Designing a nanobody against an L,D-transpeptidase domain protein

How does a nanobody grip a surface made largely of small polar side chains? The target, an L,D-TPase catalytic domain-containing protein from Enterobacterales, presents strands rich in threonine and serine beside an exposed loop, with a few hydrophobic and charged residues among them. Covering such a site means replacing the hydrogen bonds it makes with water.

Target sequence: MARLTFDGCAHTLSLLDSDGSIVDTWTAYNNVDRRATFKHISNGTYQIQDKSKPHSHPGDSEEGSYGTYGIIRFSYPGHPGVGVHSGQTHSRYKPGPEHPTMGCIRTTDEAMKKIKEHMAKSSLSTITVSNNSACSAMSATQKFENIYIPPGMNLI

Starting nanobody: QVQLQESGGGLVQAGGSLRLSCAASGTTFKKDLFGWYRQAPGKERELVASINPLGVASYADSVKGRFTISRDNAKNTVYLQMNSLKPEDTAVYYCAVLVYSEDGTSVTAKYWGQGTQVTVSS

Structure prediction before any mutation:
């Protein structure tokens, strides 16, 4: 079965084959809105709920909250609807993956398309979330991307 | 068949610099996670730097600020720039293709290069 891994310090989402080899890697963020009742996803390995295809809705689009291809939900204690999706591609404030969510991991439409295509051939088992609370000693690199929110800017 | 060939090792005085190269073939290079390991005499092999497909690097504390890992996808080559070298950096340096462990929390080397000797004299 295929797997996903998300690195909260590197801001990457990787699709893995069954042997742990990387199939592809994309930009992704768990940039949770400060007003959300849920916090950033804790480090851990979580079971994928939508194993064979993303859960999609009529009217999903790259401008919408979930992007073109819907959401891949995973089992997370206390947040049953949390998952991986794209969207907000043309937002004025932090377009694409950096755009805040109410708890979910946001990536690109390209990522969701390619993950969906791969899921048609090999179902997803798990997502592993790493380095999402604080950067580990190894991931405490000199090359961290510093996220800066300008004073007075509101999330859209 | 994956092949990794390191070059650029040698003898250097403390405070000097070296640049290691790792030429890769038989991989989908731009999609792979790479690392540099080192093994000093009598010690276990340790990961000193890694670089993901998006160019994001990570370093062991012992080399932060002195070593820089980089990749050139056009040349299928990974580099390790080693500055401010110390005698403690003396080791055989190995390039590796990394994969994620079964639980996805760590990385392991799937393919190894043959290694290149770096010797730092006082």
């Amino acid at each position: 079965m295929a797997r996903l891994t998300f690195d909260g310090c590197a801001h990457t989402l990787s699709l893995l084959d069954s042997d742990g080899s990387i199939v592809d890697t994309w930009t992704a963020y768990n940039n949770v809105d400060r007003r959300a009742t849920f916090k950033h996803i804790s480090n851990g390995t979580y079971q994928i709920q939508d194993k064979s295809k993303p859960h999609s809705h009529p009217g999903d689009s790259e401008e919408g909250s979930y992007g073109t291809y819907g959401i891949i939900r995973f089992s997370y204690p206390g947040h049953p609807g949390v998952g991986v999706h794209s969207g907000q591609t043309h937002s004025r404030y932090k377009p694409g993956p950096e755009h805040p969510t109410m708890g979910c991991i946001r990536t690109t439409d390209e990522a969701m398309k390619k993950i969906k295509e791969h899921m048609a051939k090999s179902s997803l088992s798990t997502i592993t979330v790493s380095n999402n609370s604080a950067c580990s000693a190894m991931s405490a690199t000199q090359k961290f991307e510093n996220i800066y929110i300008p004073p007075g800017m509101n999330l859209i | 068949q994956v092949q990794l060939q390191e070059s650029g090792g040698g003898l250097v005085q403390a405070g000097g610099s070296l640049r290691l190269s790792c030429a890769a073939s038989g991989t989908t290079f731009k999609k792979d996670l790479f690392g540099w390991y080192r093994q000093a005499p009598g010690k276990e092999r340790e990961l000193v730097a890694s670089i993901n497909p998006l160019g994001v690097a990570s370093y062991a504390d012992s080399v932060k600020g002195r070593f820089t890992i980089s990749r050139d996808n056009a040349k299928n080559t990974v580099y390790l720039q080693m500055n401010s070298l110390k005698p403690e950096d003396t080791a055989v340096y190995y390039c590796a293709v990394l994969v994620y462990s079964e639980d996805g929390t760590s990385v392991t080397a799937k393919y190894w290069g043959q290694g290149t000797q770096v010797t730092v004299s006082s």

Numbering runs sequentially along each chain and follows no antibody scheme. All structures and outcomes here are computed predictions, not measurements. Every swap is made in the nanobody, on the best design so far, which I call the incumbent.

1. Leu54Ile/Tyr100His changes two loops. In CDR2, Leu54 lies against target Thr12, Thr25 and Trp26, while in CDR3, Tyr100 covers target Thr5, Leu16 and Ile22 and makes a main-chain hydrogen bond with Gly20. For predicted binding, the pair is very harmful. The variant cannot be placed reliably on the target. Branching nearer the backbone at 54 or a smaller, more polar ring at 100 could each spoil the fit.

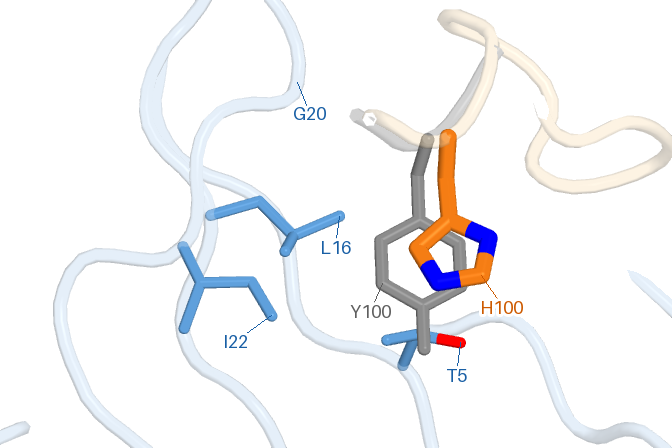
Tyr100His overlaid on the earlier pose, with the old side chain gray, the new one orange, and target Thr5, Leu16, Gly20 and Ile22 blue. Throughout, dashed lines are the polar contacts of just the one model drawn; the discussion ignores those that don't recur across predictions.

2. Tyr100Ile/Lys110Arg replaces the same tyrosine and a CDR3 lysine that forms a salt bridge with target Asp19 and a hydrogen bond with Ser21. If these swaps are introduced, binding is expected to weaken. No dependable pose emerges. Arginine keeps the charge, so I suspect the missing ring, though the swaps are not separated.

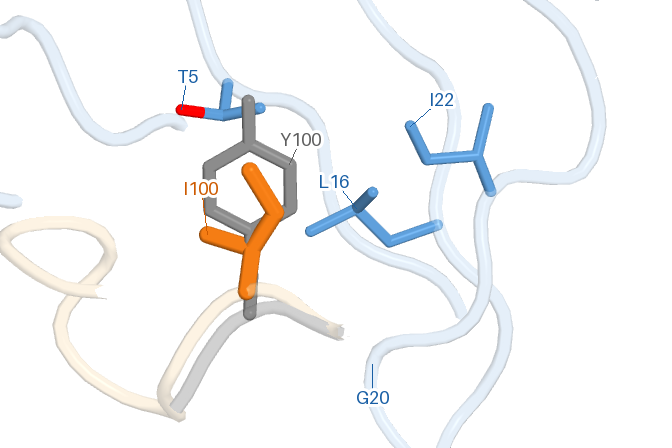
Tyr100Ile overlaid on the earlier pose, with target Thr5, Leu16, Gly20 and Ile22.

3. Thr105Ser removes a methyl from a CDR3 residue that grazes target Thr128. The computed verdict is neutral. The pose shifts and serine brushes target Thr128 and Ser130, suggesting that the methyl contributes little here.

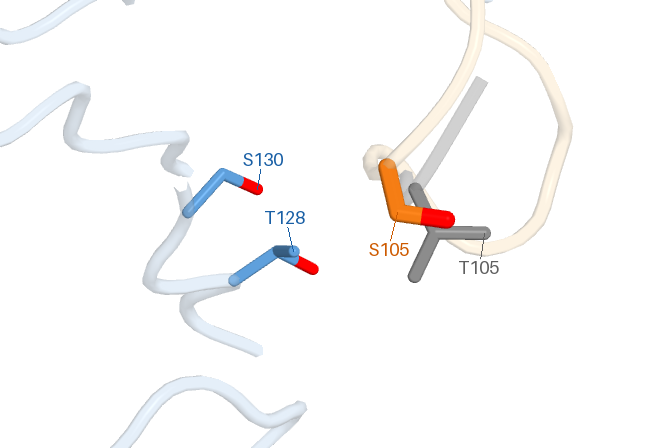
Thr105Ser beside target Thr128 and Ser130.

4. Ser58Thr/Tyr59Ile alters CDR2 residues that have no lasting contact with the target. For modelled binding, the pair is inconsequential. The nanobody moves, but neither new residue engages, which probably explains the tolerance.

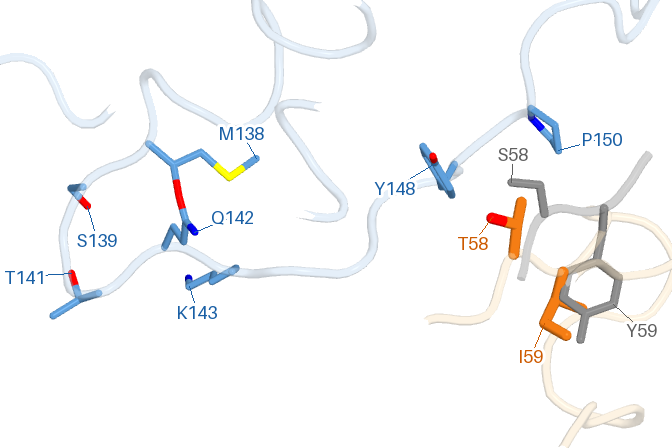
Ser58Thr/Tyr59Ile, with target residues including Met138, Gln142, Tyr148 and Pro150.

5. Glu102Ile takes the charge from a CDR3 residue that only just reaches target Arg3. With this swap, predicted binding stays about the same. In an adjusted pose, Ile102 hydrogen-bonds to that arginine through its backbone, an interaction that needs no acidic side chain.

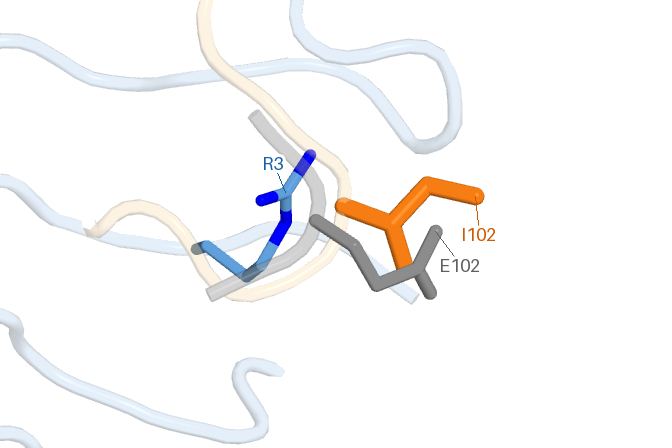
Glu102Ile near target Arg3, with the old binder overlaid on the new pose.

6. Asn52Asp/Gly104Ala changes marginal contacts: Asn52 in CDR2 skims target Ala10 and Thr12, and Gly104 in CDR3 skims Thr5, Thr128 and Ser130. The prediction is a loss. The pose changes, with Ala104 resting on target Thr128 and Asp52 just reaching Thr12. An unpartnered charge or reduced loop flexibility might outweigh the added packing.

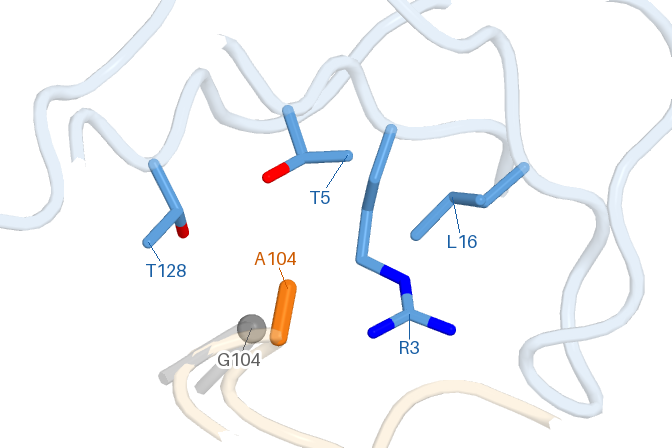
Gly104Ala among target Arg3, Thr5, Leu16 and Thr128.

7. Ser58Thr now comes alone, at a serine with no persistent target partner. For predicted binding, it makes little difference. Threonine also stays unengaged as the pose shifts, consistent with design 4.

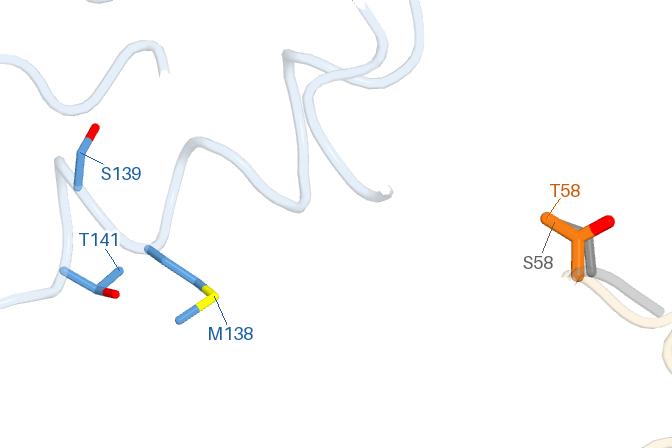
Ser58Thr, with target Met138, Ser139 and Thr141.

8. Ser50Tyr/Val99Ser enlarges a CDR2 residue without a regular target contact and replaces the CDR3 valine that sits on target Gly20 and Ser21. If both go in, binding is predicted to weaken sharply. There is no trustworthy pose to inspect. Tyrosine may crowd the nanobody's own loops, or serine may give up useful nonpolar contact.

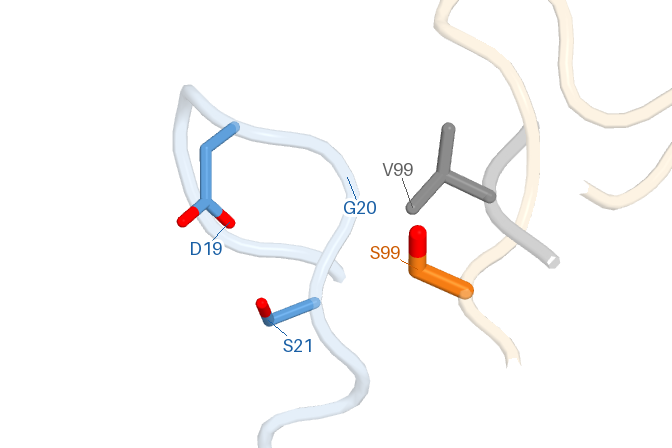
Val99Ser beside target Asp19, Gly20 and Ser21.

9. Leu33Ala/Thr105Ser trims a CDR1 leucine that grazes target Ile22, along with the threonine near target Thr128. The computed verdict is a gain, and this design becomes the incumbent. The pose shifts and the target's C-terminal tail joins in: Ala33 meets its Met153, and Ser105 forms a main-chain hydrogen bond with its Leu155. Since Thr105Ser alone is neutral, the gain seems to need Leu33Ala, by itself or in combination, perhaps because alanine leaves room for the tail.

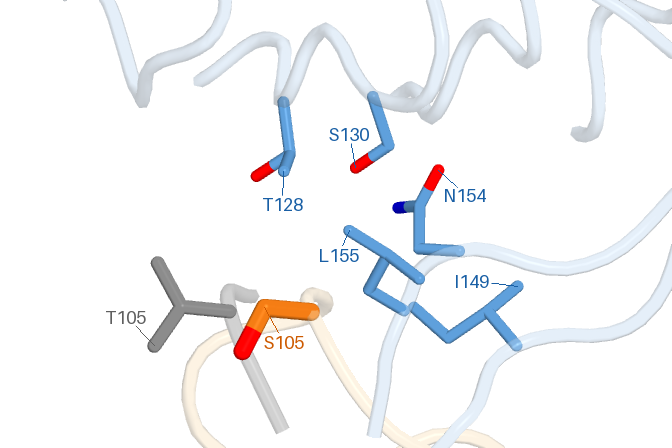
Thr105Ser, with target Thr128, Ser130, Ile149, Asn154 and Leu155.

10. Ser58Thr/Tyr100Asp is made on this incumbent, where Ser58 now rests against target Tyr148 and Pro150. Tyr100 keeps its earlier partners, adding target Met153 and a hydrogen bond to the Gly152 backbone. For predicted binding, the pair is severely damaging. No credible pose remains. Burying a carboxylate against hydrophobic residues is the likelier cause, but position 58 now makes contact, so its earlier tolerance may not hold.

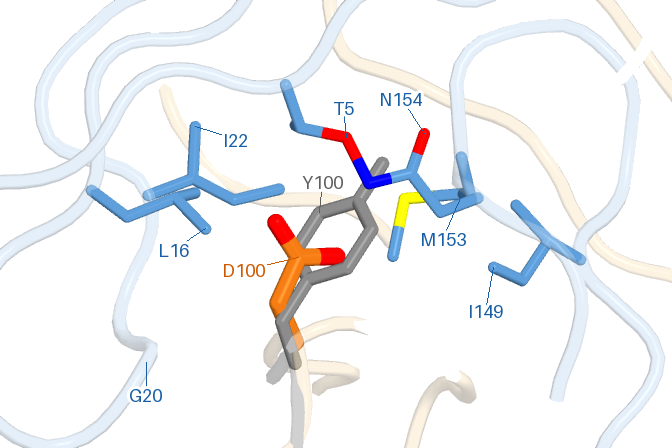
Tyr100Asp overlaid on the earlier pose, with target residues including Thr5, Leu16, Ile22 and Met153.

11. Thr28Asp/Asp32Asn relocates a negative charge within CDR1, where neither residue consistently touches the target. With these swaps, modelled binding falls steeply. The variant's placement is uncertain, and direct contacts do not explain the loss.

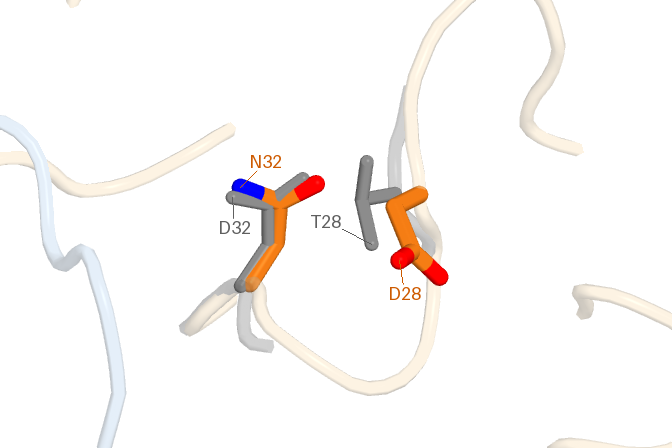
Thr28Asp/Asp32Asn overlaid on the earlier pose, with no target residue close enough to draw.

12. Asp32Asn alone turns that noncontacting carboxylate into an amide. The prediction is a large loss, again without a reliable pose. This swap is therefore damaging enough by itself, while the effect of Thr28Asp remains unknown. Asp32 may help organize the nanobody's loops from within.

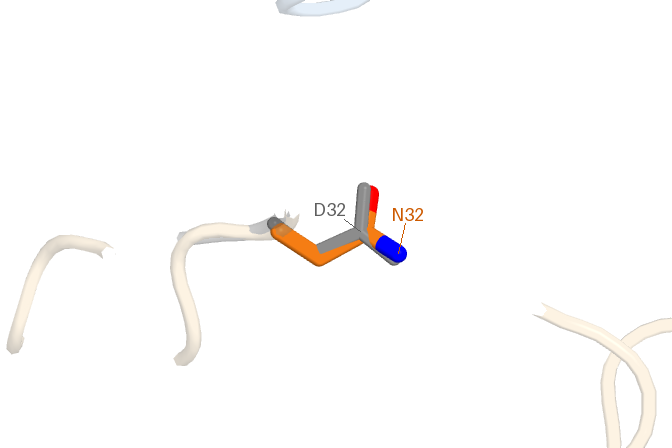
Asp32Asn overlaid on the earlier pose, with no target residue within drawing distance.

13. Val107Leu lengthens a CDR3 side chain that leans on target Met153. For predicted binding, the swap is beneficial, and it joins Leu33Ala/Thr105Ser in the incumbent. Yet in the shifted pose leucine has no lasting target contact, and the hydrogen bonds from the Ser101 backbone to target Arg3 and from Lys110 to target Ser21 disappear. These changes do not account for the gain, which may come indirectly from the shape of CDR3.

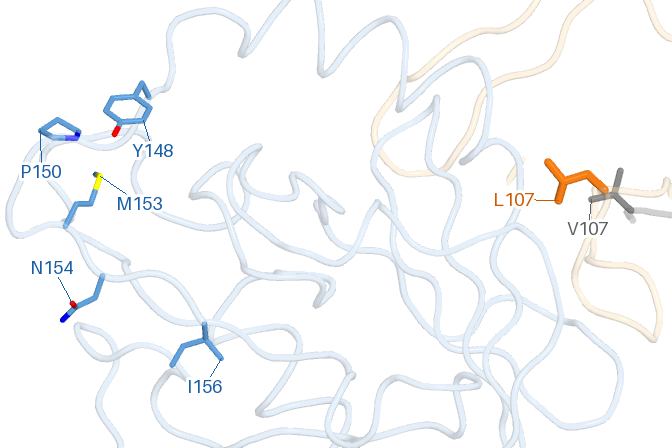
Val107Leu, with target Tyr148, Pro150, Met153, Asn154 and Ile156.

14. Leu54Phe/Ser105Arg enlarges both residues. Leu54 lies across target Thr12, Thr25, Trp26 and Thr27, while Ser105 now only brushes target Thr128 and Ser130. If the pair is introduced, binding is expected to weaken greatly. No convincing complex forms in the prediction. The rigid ring may not fit where leucine does, or the long, charged arginine may disturb CDR3.

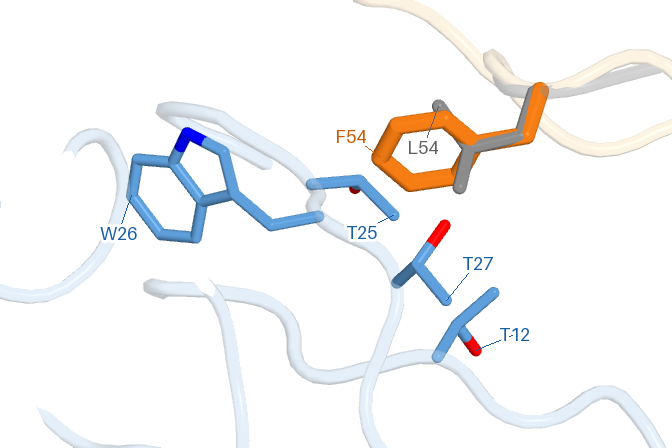
Leu54Phe overlaid on the earlier pose, with target Thr12, Thr25, Trp26 and Thr27.

15. Pro53Tyr/Tyr100Phe replaces the CDR2 proline that sits on target Ile22 and Thr25, and removes the hydroxyl from the ring covering target Thr5, Leu16 and Ile22. The computed verdict is a heavy loss. The pose is unresolved. Trading compact proline for tyrosine is the more drastic change, but I cannot exclude a role for the hydroxyl.

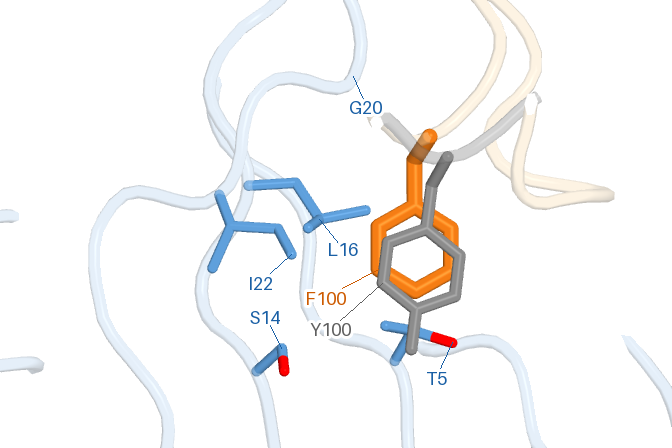
Tyr100Phe overlaid on the earlier pose, with target Thr5, Ser14, Leu16, Gly20 and Ile22.

16. Asp103His changes a CDR3 residue whose backbone hydrogen-bonds to target Thr128. For modelled binding, it is harmful. The bond survives a shift in pose, so the cause probably lies elsewhere. Aspartate may support the turn, or its charge may suit nearby target Arg3.

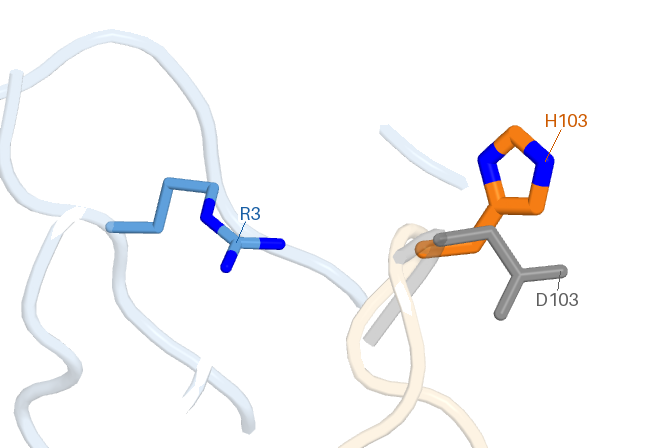
Asp103His near target Arg3, with the old binder overlaid on the new pose.

17. Val99His puts an imidazole where valine rests on target Ser21. With this swap, predicted binding stays about level, and the incumbent stands. The pose shifts and histidine contacts target Gly20 and Ser21, while Lys110 loses its salt bridge to target Asp19. The two changes may offset each other.

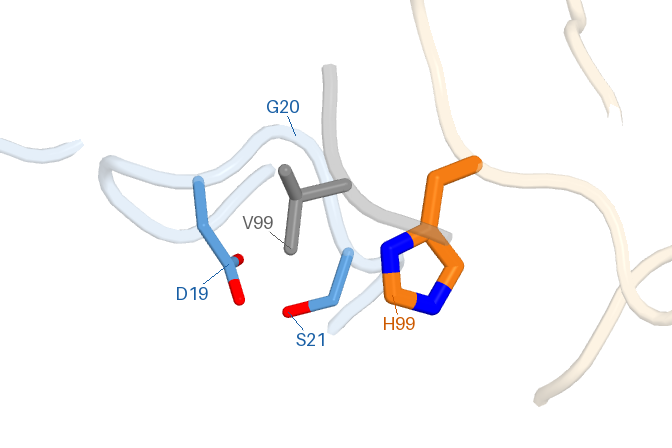
Val99His beside target Asp19, Gly20 and Ser21.

The best overall is design 13, carrying Leu33Ala/Thr105Ser/Val107Leu. It is predicted to bind far better than the starting nanobody, with moderate confidence in the modelled interface.

Final nanobody: QVQLQESGGGLVQAGGSLRLSCAASGTTFKKDAFGWYRQAPGKERELVASINPLGVASYADSVKGRFTISRDNAKNTVYLQMNSLKPEDTAVYYCAVLVYSEDGSSLTAKYWGQGTQVTVSS

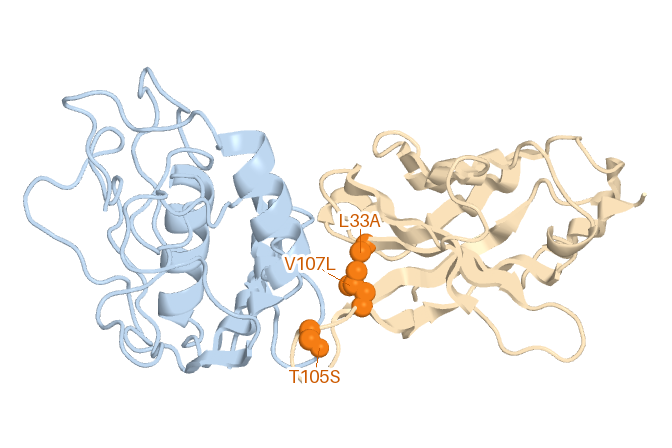
The whole final complex, with the target pale blue, the binder pale orange, and side chains that differ from the start as orange spheres.

The predictions favor a binder that covers the target's scattered nonpolar surface with side chains and meets its polar strands with backbone. Tyr100 supplies an aromatic ring over target Thr5, Leu16 and Ile22, plus a main-chain bond to Gly20. Modest nonpolar residues surround it: Pro53 on target Ile22 and Thr25, Leu54 on Thr12 and Thr25 through Thr27, Val56 on Ala10, and Val99 on Ser21, where histidine is also tolerated. The backbones of nanobody Glu102, Asp103 and Gly104 bond to target Arg3, Thr128 and Thr5, respectively. Positive side chains complete the interface, with Lys31 pairing with target Asp24 and Lys110 with Asp19.

Away from those contacts, the predictions favor alanine at nanobody position 33 together with serine at 105, and leucine at 107, although none holds a firm target contact in the final model. They argue directly against Asp32Asn and Asp103His, so both aspartates are best kept. Every design replacing Tyr100, Leu54, Pro53, Gly104 or Lys110 also loses predicted binding, but always alongside a second swap, so the case for preserving each rests partly on its modelled contacts.